# Substitutions in a nanobody directed at a leucine-rich repeat protein

Target, a leucine-rich repeat (LRR) protein from Pleionea mediterranea: MAALNSSVMNEIILKDAKDNDFLELAGKAIGKISTDGSNAGITDAALAVVSQIVGLQELDLEWADRITDTGLGYLSDARSLRYLDISFCKGLTSAGIDKLKSKRPDLEIES

Starting nanobody (VHH): QVQLVESGGGLVQAGGSLRLSCAASGFTDGIIIMHWYRQAPGKEREWVAAIIVSDDSTHYADSVKGRFTISRDNAKNTVYLQMNSLKPEDTAVYYCNVLQAPSPSRVGSYWGQGTQVTVSS

A model of the two together, with the target as the first chain:
Amino acid sequence: MAALNSSVMNEIILKDAKDNDFLELAGKAIGKISTDGSNAGITDAALAVVSQIVGLQELDLEWADRITDTGLGYLSDARSLRYLDISFCKGLTSAGIDKLKSKRPDLEIES
Amino acid sequence: QVQLVESGGGLVQAGGSLRLSCAASGFTDGIIIMHWYRQAPGKEREWVAAIIVSDDSTHYADSVKGRFTISRDNAKNTVYLQMNSLKPEDTAVYYCNVLQAPSPSRVGSYWGQGTQVTVSS
């Protein structure tokens, strides 16, 4: 299978990530998404798209100041996700993070 | 019951134009994104354009930027793709896709059956 040897190591690094970058990944098999530079262009729309990315296990959204607890909730349906970094996301609350933890106890969340 | 029905495909000469429509029915609240995708024979399905419902911002793949325009009719939950300056490389089945969050912790992805666009040289 074309993605078999990259199932754990298939990584995309998004530079100055925006919602458009996530839209382009919908339906594709990507194991890890990390970010470099500014994440100010990411909104809850990008988090809805995460559920369409096949096999995504790790997602780095540090400093994504425009995401909210609503977008965080969309990640409950990203069922292959095992690790999420939402450190320094000013739009998130402890209540929203705790709600995701309760729905996804299998998900390691860095906050 | 949610449904997506694409229309407007057909055969057109290179340089021509087509307008695709996607009528979304059975959706209540919570549509987040309305997309167009396409799949050429023997290729992976690729994203073409999207409109984000919250702010009506539009987004395009590099291959179609400047030639295609996505829009929607707020009253009808219908999304359109105006395709100008068509090239043989645009030949594909075009699919409508809708992302909906009917509740805060649930995201649904819904696909139409597709409409064929054939661009002859």
């Amino acid at each position: 299978m074309a993605a078999l040897n990259s199932s754990v190591m298939n990584e995309i690094i998004l530079k100055d990530a925006k919602d458009n970058d996530f839209l382009e990944l919908a339906g594709k098999a990507i194991g890890k998404i990390s970010t470099d530079g500014s994440n100010a262009g990411i909104t809850d729309a990008a988090l809805a798209v995460v559920s369409q990315i096949v096999g995504l296990q790790e997602l780095d959204l540090e400093w994504a100041d425009r995401i909210t607890d609503t977008g965080l909730g969309y990640l409950s349906d990203a069922r292959s996700l095992r690790y999420l970094d939402i450190s320094f996301c000013k739009g998130l609350t402890s209540a929203g993070i705790d709600k995701l933890k309760s729905k996804r106890p299998d998900l390691e969340i860095e906050s | 019951q949610v449904q997506l029905v694409e229309s407007g495909g057909g055969l057109v000469q290179a340089g021509g134009s087509l307008r695709l429509s996607c009528a979304a029915s059975g959706f209540t609240d919570g549509i987040i994104i309305m997309h167009w995708y396409r799949q050429a024979p023997g290729k992976e399905r690729e994203w073409v354009a999207a409109i984000i419902v919250s702010d009506d911002s539009t987004h395009y793949a590099d291959s179609v930027k400047g030639r295609f325009t996505i829009s929607r009719d707020n009253a009808k939950n219908t999304v359109y793709l105006q395709m100008n300056s068509l090239k043989p490389e645009d030949t594909a089945v075009y699919y409508c896709n809708v992302l909906q969050a009917p509740s805060p912790s649930r995201v649904g992805s819904y696909w139409g059956q597709g409409t064929q666009v054939t661009v002859s040289s």

The site lay mainly on target helices. In the starting design, binder I33, W47, A50 and H59 gathered around target L23, while binder I32 and the CDR3 loop covered target A48, V49, Q52 and Y74. Numbering is sequential along each chain and follows no antibody scheme.

All structures were computer models, and the effects on binding were predicted from them rather than measured. Each candidate carried binder substitutions made on the baseline, the best design up to that point, and was compared with it.

## 1. S109E

S109, in CDR3, formed a hydrogen bond with target Q52. After S109E, predicted binding was greatly reduced. The candidate could not be placed reliably on the target and was discarded. Glutamate is longer than serine and cannot normally donate a side-chain hydrogen bond, so it may have suited this close polar contact poorly.

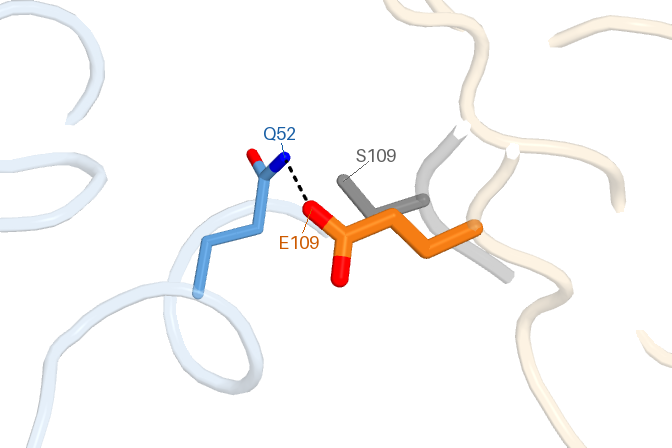
S109E beside target Q52, with the old side chain in gray, the new one in orange and target residues in blue. Only one of the repeated predictions is pictured each time, with dashes for its possible hydrogen bonds; a bond that most other predictions lack is treated as absent in the text.

## 2. H35M+N97S

H35, in CDR1, grazed target L23 and Q52, and N97, in CDR3, hydrogen-bonded to the same Q52. Applied together, the substitutions were predicted to be highly detrimental to binding. No dependable arrangement of the complex emerged. Serine may have been too short to reach the glutamine, or methionine may have disturbed the neighboring packing; the two effects could not be separated.

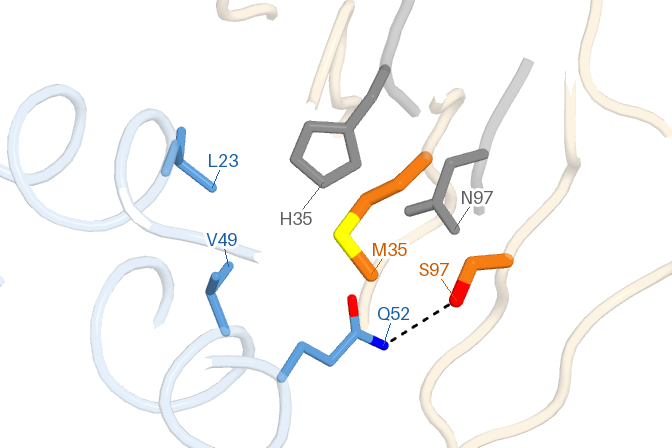
H35M+N97S with target L23, V49 and Q52.

## 3. S105Q

S105, in CDR3, rested against target K103. Compared with the baseline, the computed outcome of S105Q was strongly negative. The binding geometry was uncertain, leaving no contacts to explain the loss. One possibility is that the flexible, polar glutamine found no partner to offset the cost of confining it.

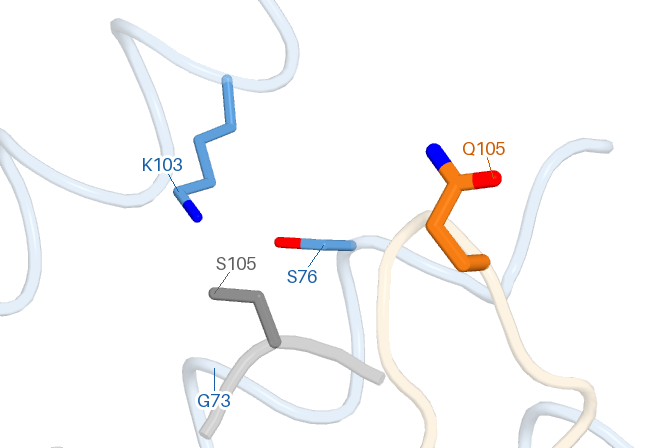
S105Q overlaid on the earlier design's pose, with target G73, S76 and K103.

## 4. T58I

T58, in CDR2, had no persistent contact with the target. The T58I candidate roughly matched the baseline in predicted binding and was not retained. Isoleucine likewise made no lasting contact, which suggests that exchanging one β-branched side chain for another mattered little here.

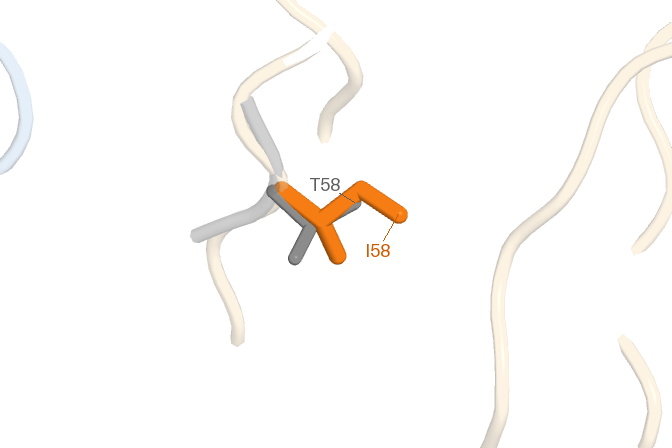
T58I, with no target residue near enough to be drawn.

## 5. H59K+R106K

H59, in CDR2, hydrogen-bonded to target N20 and lay against L23, while R106, in CDR3, brushed target D77. H59K+R106K enhanced predicted affinity, and the candidate became the baseline.

K59 leaned on target N20, and K106 remained at the fringe of D77. Binder I52 shifted from target A45 to L23, and binder V107 gained target A48. Binder I33 and W47 lost their contacts with target A45 and N20, respectively. Lysine at 59 plausibly complemented the nearby acidic target residues D21 and E24, although neither substitution was tested alone.

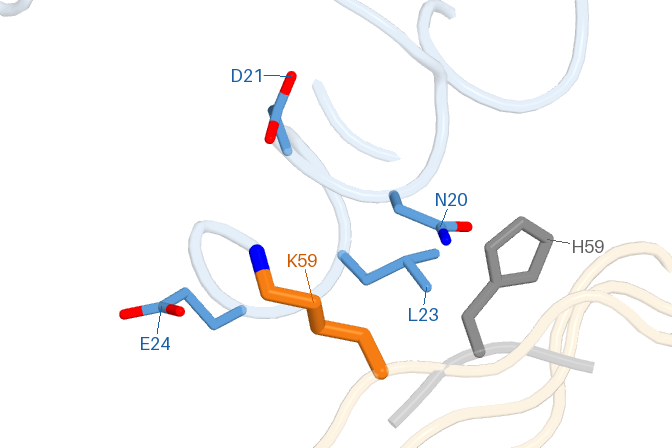
H59K with target N20, D21, L23 and E24.

## 6. I32E

I32, in CDR1, sat against target A45, A48 and Y74. The modelled effect of I32E on binding was severely detrimental. No trustworthy placement was obtained. Two alanines and a tyrosine ring offer a largely nonpolar surface, where a carboxylate would probably lose water without gaining a compensating charge.

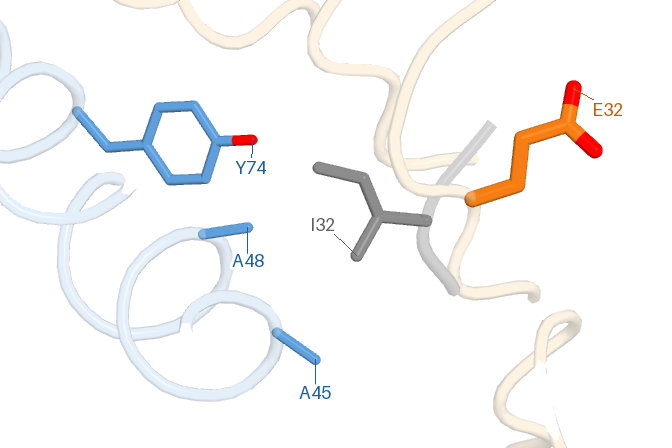
I32E with target A45, A48 and Y74.

## 7. I52V+L99I

Binder I52, in CDR2, contacted target D19 and L23, and binder L99, in CDR3, contacted target V49 and Q52. Predicted binding fell sharply after I52V+L99I.

V52 met target A45 instead, and I99 lay against target A48 and V49, no longer against Q52. Binder S105 and S109 gained contacts with target K103 and Q52, respectively, which evidently did not compensate. Both substitutions preserved hydrophobicity, so side-chain length or branching probably mattered at one or both positions.

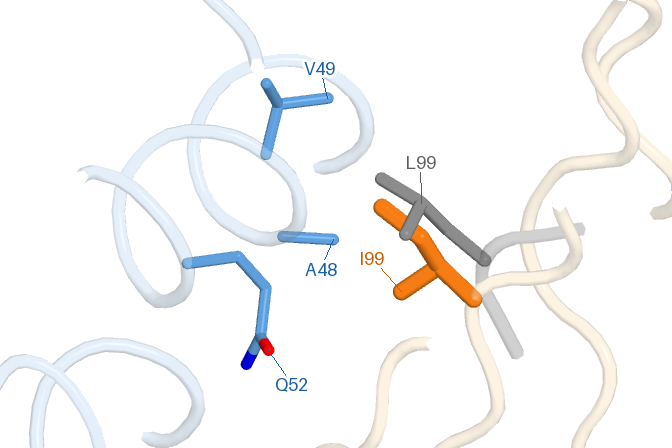
L99I with target A48, V49 and Q52.

## 8. I52F+S57K

Within CDR2, I52 rested on target D19 and L23, and S57 hydrogen-bonded to target N20. I52F+S57K was predicted to be very damaging to binding. The model did not settle on a credible complex. Phenylalanine may have crowded the space beside target L23, and lysine may have sacrificed serine's short hydrogen bond; either could have sufficed.

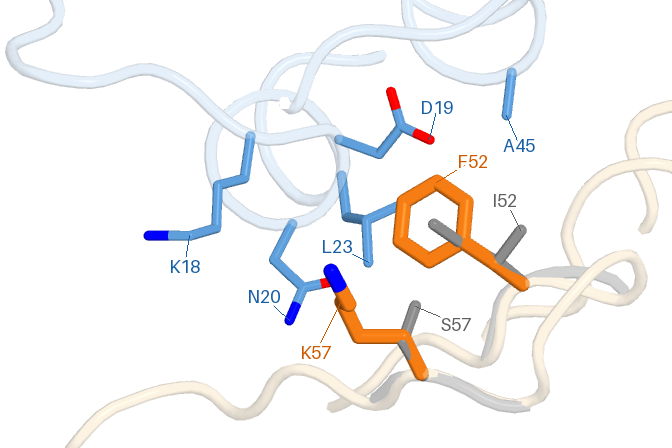
I52F+S57K overlaid on the earlier design's pose, with target K18, D19, N20, L23 and A45.

## 9. S103G+K106D

In CDR3, S103 and K106 made only glancing contact with target Y74 and D77, respectively. Relative to the baseline, the computed outcome was negative. G103 and D106 kept those marginal contacts, but binder V107 lost target A48. Aspartate may have been repelled by target D77, and glycine may have loosened the loop.

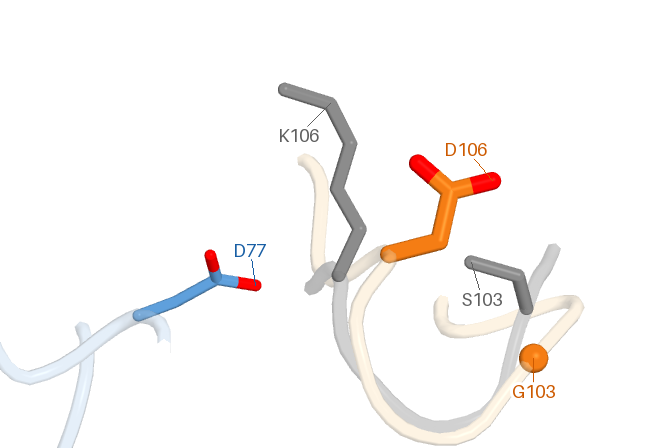
S103G+K106D with target D77.

## 10. V107I+S109A

V107, in CDR3, nestled against target A48, S51 and Y74 and made a backbone hydrogen bond to D77; binder S109 now only skimmed target Q52. The candidate underperformed the baseline in predicted binding.

I107 kept the hydrogen bond and its contacts with target A48 and Y74, but traded packing against S51 for D77. A109 stayed marginal, and binder L99 gained target A48. These modest shifts did not clearly explain the loss, which could reflect either the extra bulk or the missing hydroxyl.

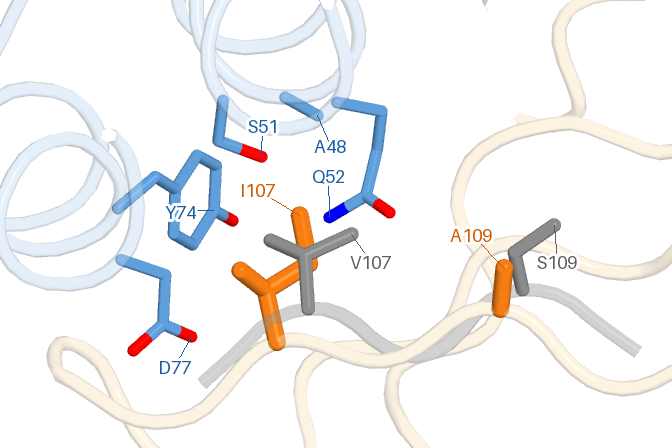
V107I+S109A with target A48, S51, Q52, Y74 and D77.

## 11. L99H

Binder L99 lay against target V49 and Q52. The L99H substitution greatly reduced predicted affinity. The candidate's position on the target was left unresolved. A flat, polar imidazole was probably a poor replacement for leucine beside the nonpolar target valine. Candidate 7 was consistent with a further requirement for leucine's shape.

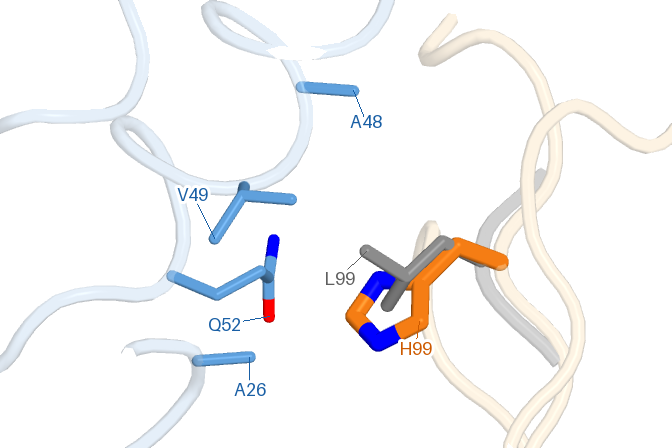
L99H overlaid on the earlier design's pose, with target A26, A48, V49 and Q52.

## 12. I32V+P104Y

Binder I32 contacted target A45, A48 and Y74, whereas P104, in CDR3, had no stable partner. The predicted effect of I32V+P104Y was approximately neutral, and the baseline was kept.

V32 only just reached target A48, and Y104 made no sustained contact. Binder A101 gained a backbone hydrogen bond to target Y74, while binder K106 approached the like-charged target R79. Gains and losses may have cancelled, and a smaller nonpolar residue at 32 appeared tolerable in this combination.

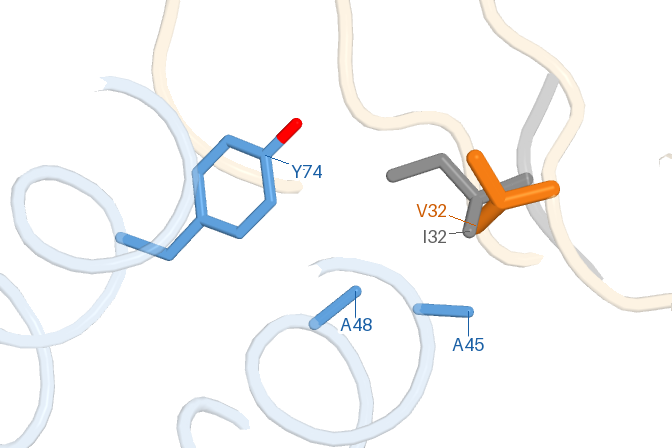
I32V with target A45, A48 and Y74.

## 13. A50L+T58I

In CDR2, A50 abutted target L23, and T58 lightly touched target N20. After A50L+T58I, predicted binding was much weaker. No reliable binding mode was found. Since T58I alone had been neutral on the earlier baseline, A50L was the likelier cause, perhaps because leucine could not fit where a methyl group had met target L23.

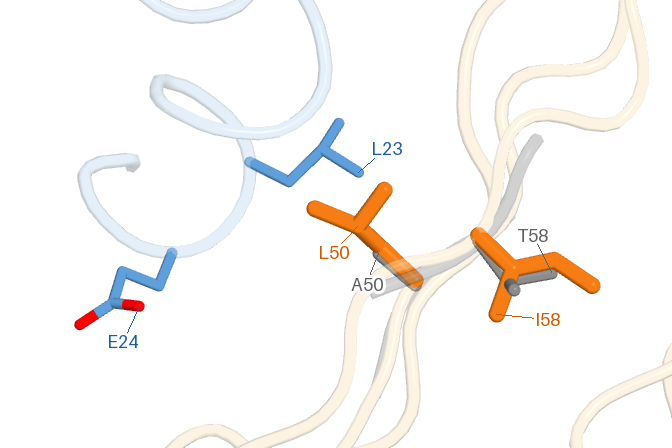
A50L+T58I overlaid on the earlier design's pose, with target L23 and E24.

## 14. I52A+S105G

Binder I52 covered target D19 and L23, and in this baseline binder S105 grazed target G73. The pair of truncations was predicted to be detrimental to binding.

A52 scarcely reached target L23, and G105 skimmed target G73, S76 and D77. Binder L99, P104 and V107 gained contacts with target A48, G73 and Q52, respectively, but binder I32 lost target A48 and Y74. Removing side-chain bulk may have let the nanobody settle into a less complementary position.

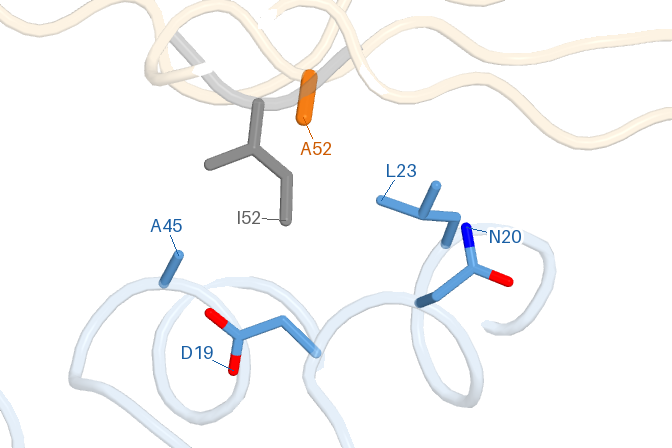
I52A with target D19, N20, L23 and A45.

## 15. T58Y

Binder T58 made only slight contact with target N20. Against the baseline, the computed outcome of T58Y was positive, and the substitution was carried forward.

Y58 formed a backbone hydrogen bond to target N20. Because that bond used the main chain, tyrosine probably acted indirectly, perhaps by adjusting the position of the CDR2 strand. The neutral result for isoleucine suggested that merely removing threonine was not enough.

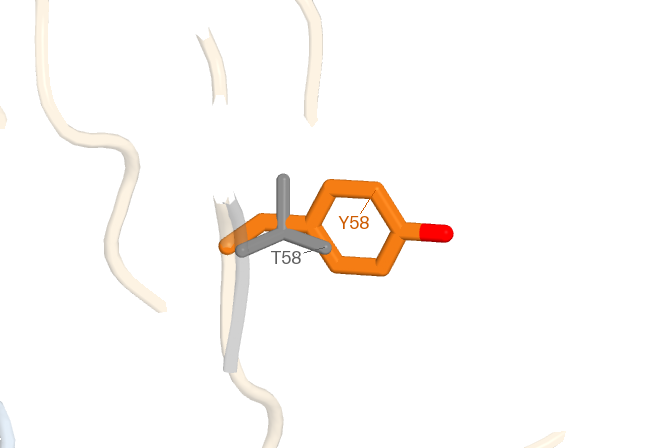
T58Y, with no target residue close enough to be drawn.

## 16. A50L+P104S

Binder A50 still sat against target L23, and binder P104 brushed target T70 and Y74. The predicted effect of A50L+P104S was strongly unfavorable. The complex could not be modelled with confidence. A second large loss involving A50L strengthened the inference that this position had little spare room, although a contribution from P104S could not be excluded.

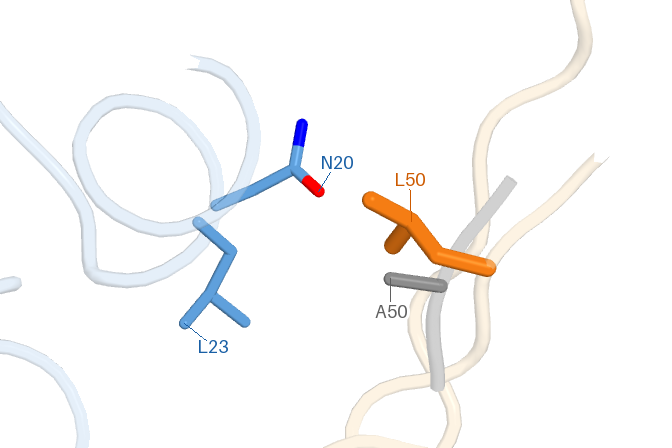
A50L with target N20 and L23.

## 17. S57Y+S105T

In the current baseline, binder S57 and S105 hydrogen-bonded to target N20 and K103, respectively. Predicted binding dropped steeply after S57Y+S105T. The docking was too uncertain to assign new contacts. As in candidate 8, a large residue at 57 may have disrupted the bond to target N20, but neither candidate isolated that change, and threonine at 105 could also have contributed.

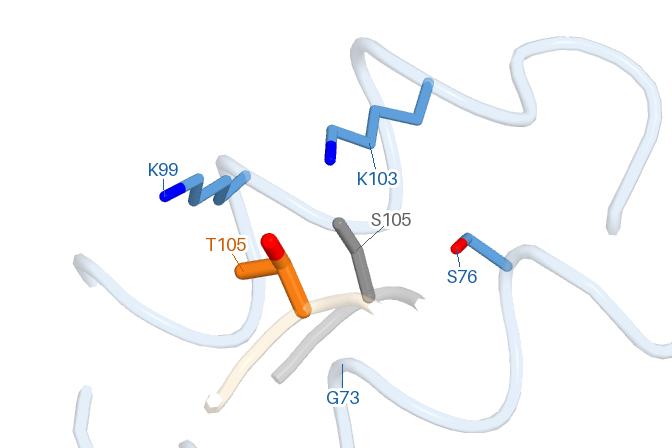
S105T with target G73, S76, K99 and K103.

## 18. P102I+S105Y

In CDR3, P102 had no consistent target contact, and S105 hydrogen-bonded to target K103. P102I+S105Y was predicted to be beneficial for binding, and the candidate became the baseline.

Y105 spread across target G73, K99 and K103, and binder K106 formed a salt bridge with target D77. I102 found no regular partner. An aromatic ring can lie over a helical glycine and the aliphatic stems of lysines, which may explain why tyrosine fared differently from glutamine. Replacing the proline could also have reshaped the loop, so the gain belonged to the pair.

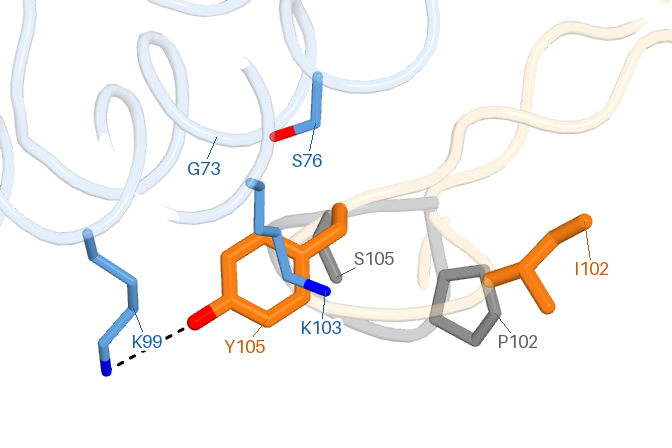
P102I+S105Y with target G73, S76, K99 and K103.

## Final design and target preferences

The best design overall was candidate 18: QVQLVESGGGLVQAGGSLRLSCAASGFTDGIIIMHWYRQAPGKEREWVAAIIVSDDSYKYADSVKGRFTISRDNAKNTVYLQMNSLKPEDTAVYYCNVLQAISPYKVGSYWGQGTQVTVSS

It carried T58Y+H59K+P102I+S105Y+R106K and was predicted to bind far better than the starting nanobody, with a confidently modelled interface.

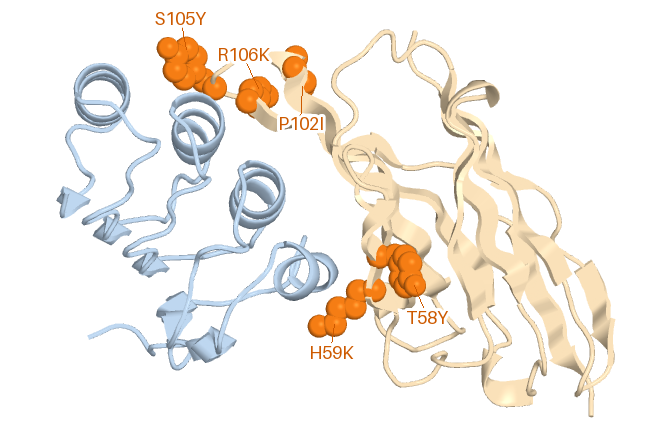
The final complex, with the target in pale blue, the binder in pale orange and side chains that differ from the start as orange spheres.

The predictions favored a closely fitted nonpolar center. Binder I33, W47, A50 and I52 surrounded target L23, while binder I32, L99, A101 and V107 covered the surface formed by target A45, A48, V49, Q52 and Y74. The preferred designs kept alanine at 50, isoleucine at 52, leucine at 99, valine at 107 and an aliphatic residue at 32, although the evidence for 50, 52 and 107 came only from paired substitutions.

Around that center, the models favored hydrogen bonds and complementary charge. Target N20 bonded to binder S57 and the backbone of Y58. In the final complex, binder K59 formed salt bridges with target D21 and E24, and binder K106 with target D77. Tyrosine at binder position 105, accompanied by I102, extended the packing to target G73, K99 and K103.

The predictions disfavored glutamate at binder positions 32 and 109, histidine at 99 and glutamine at 105. With less certainty, they also argued against aspartate at 106, bulky residues at 50 or 57, and changes of size at 52.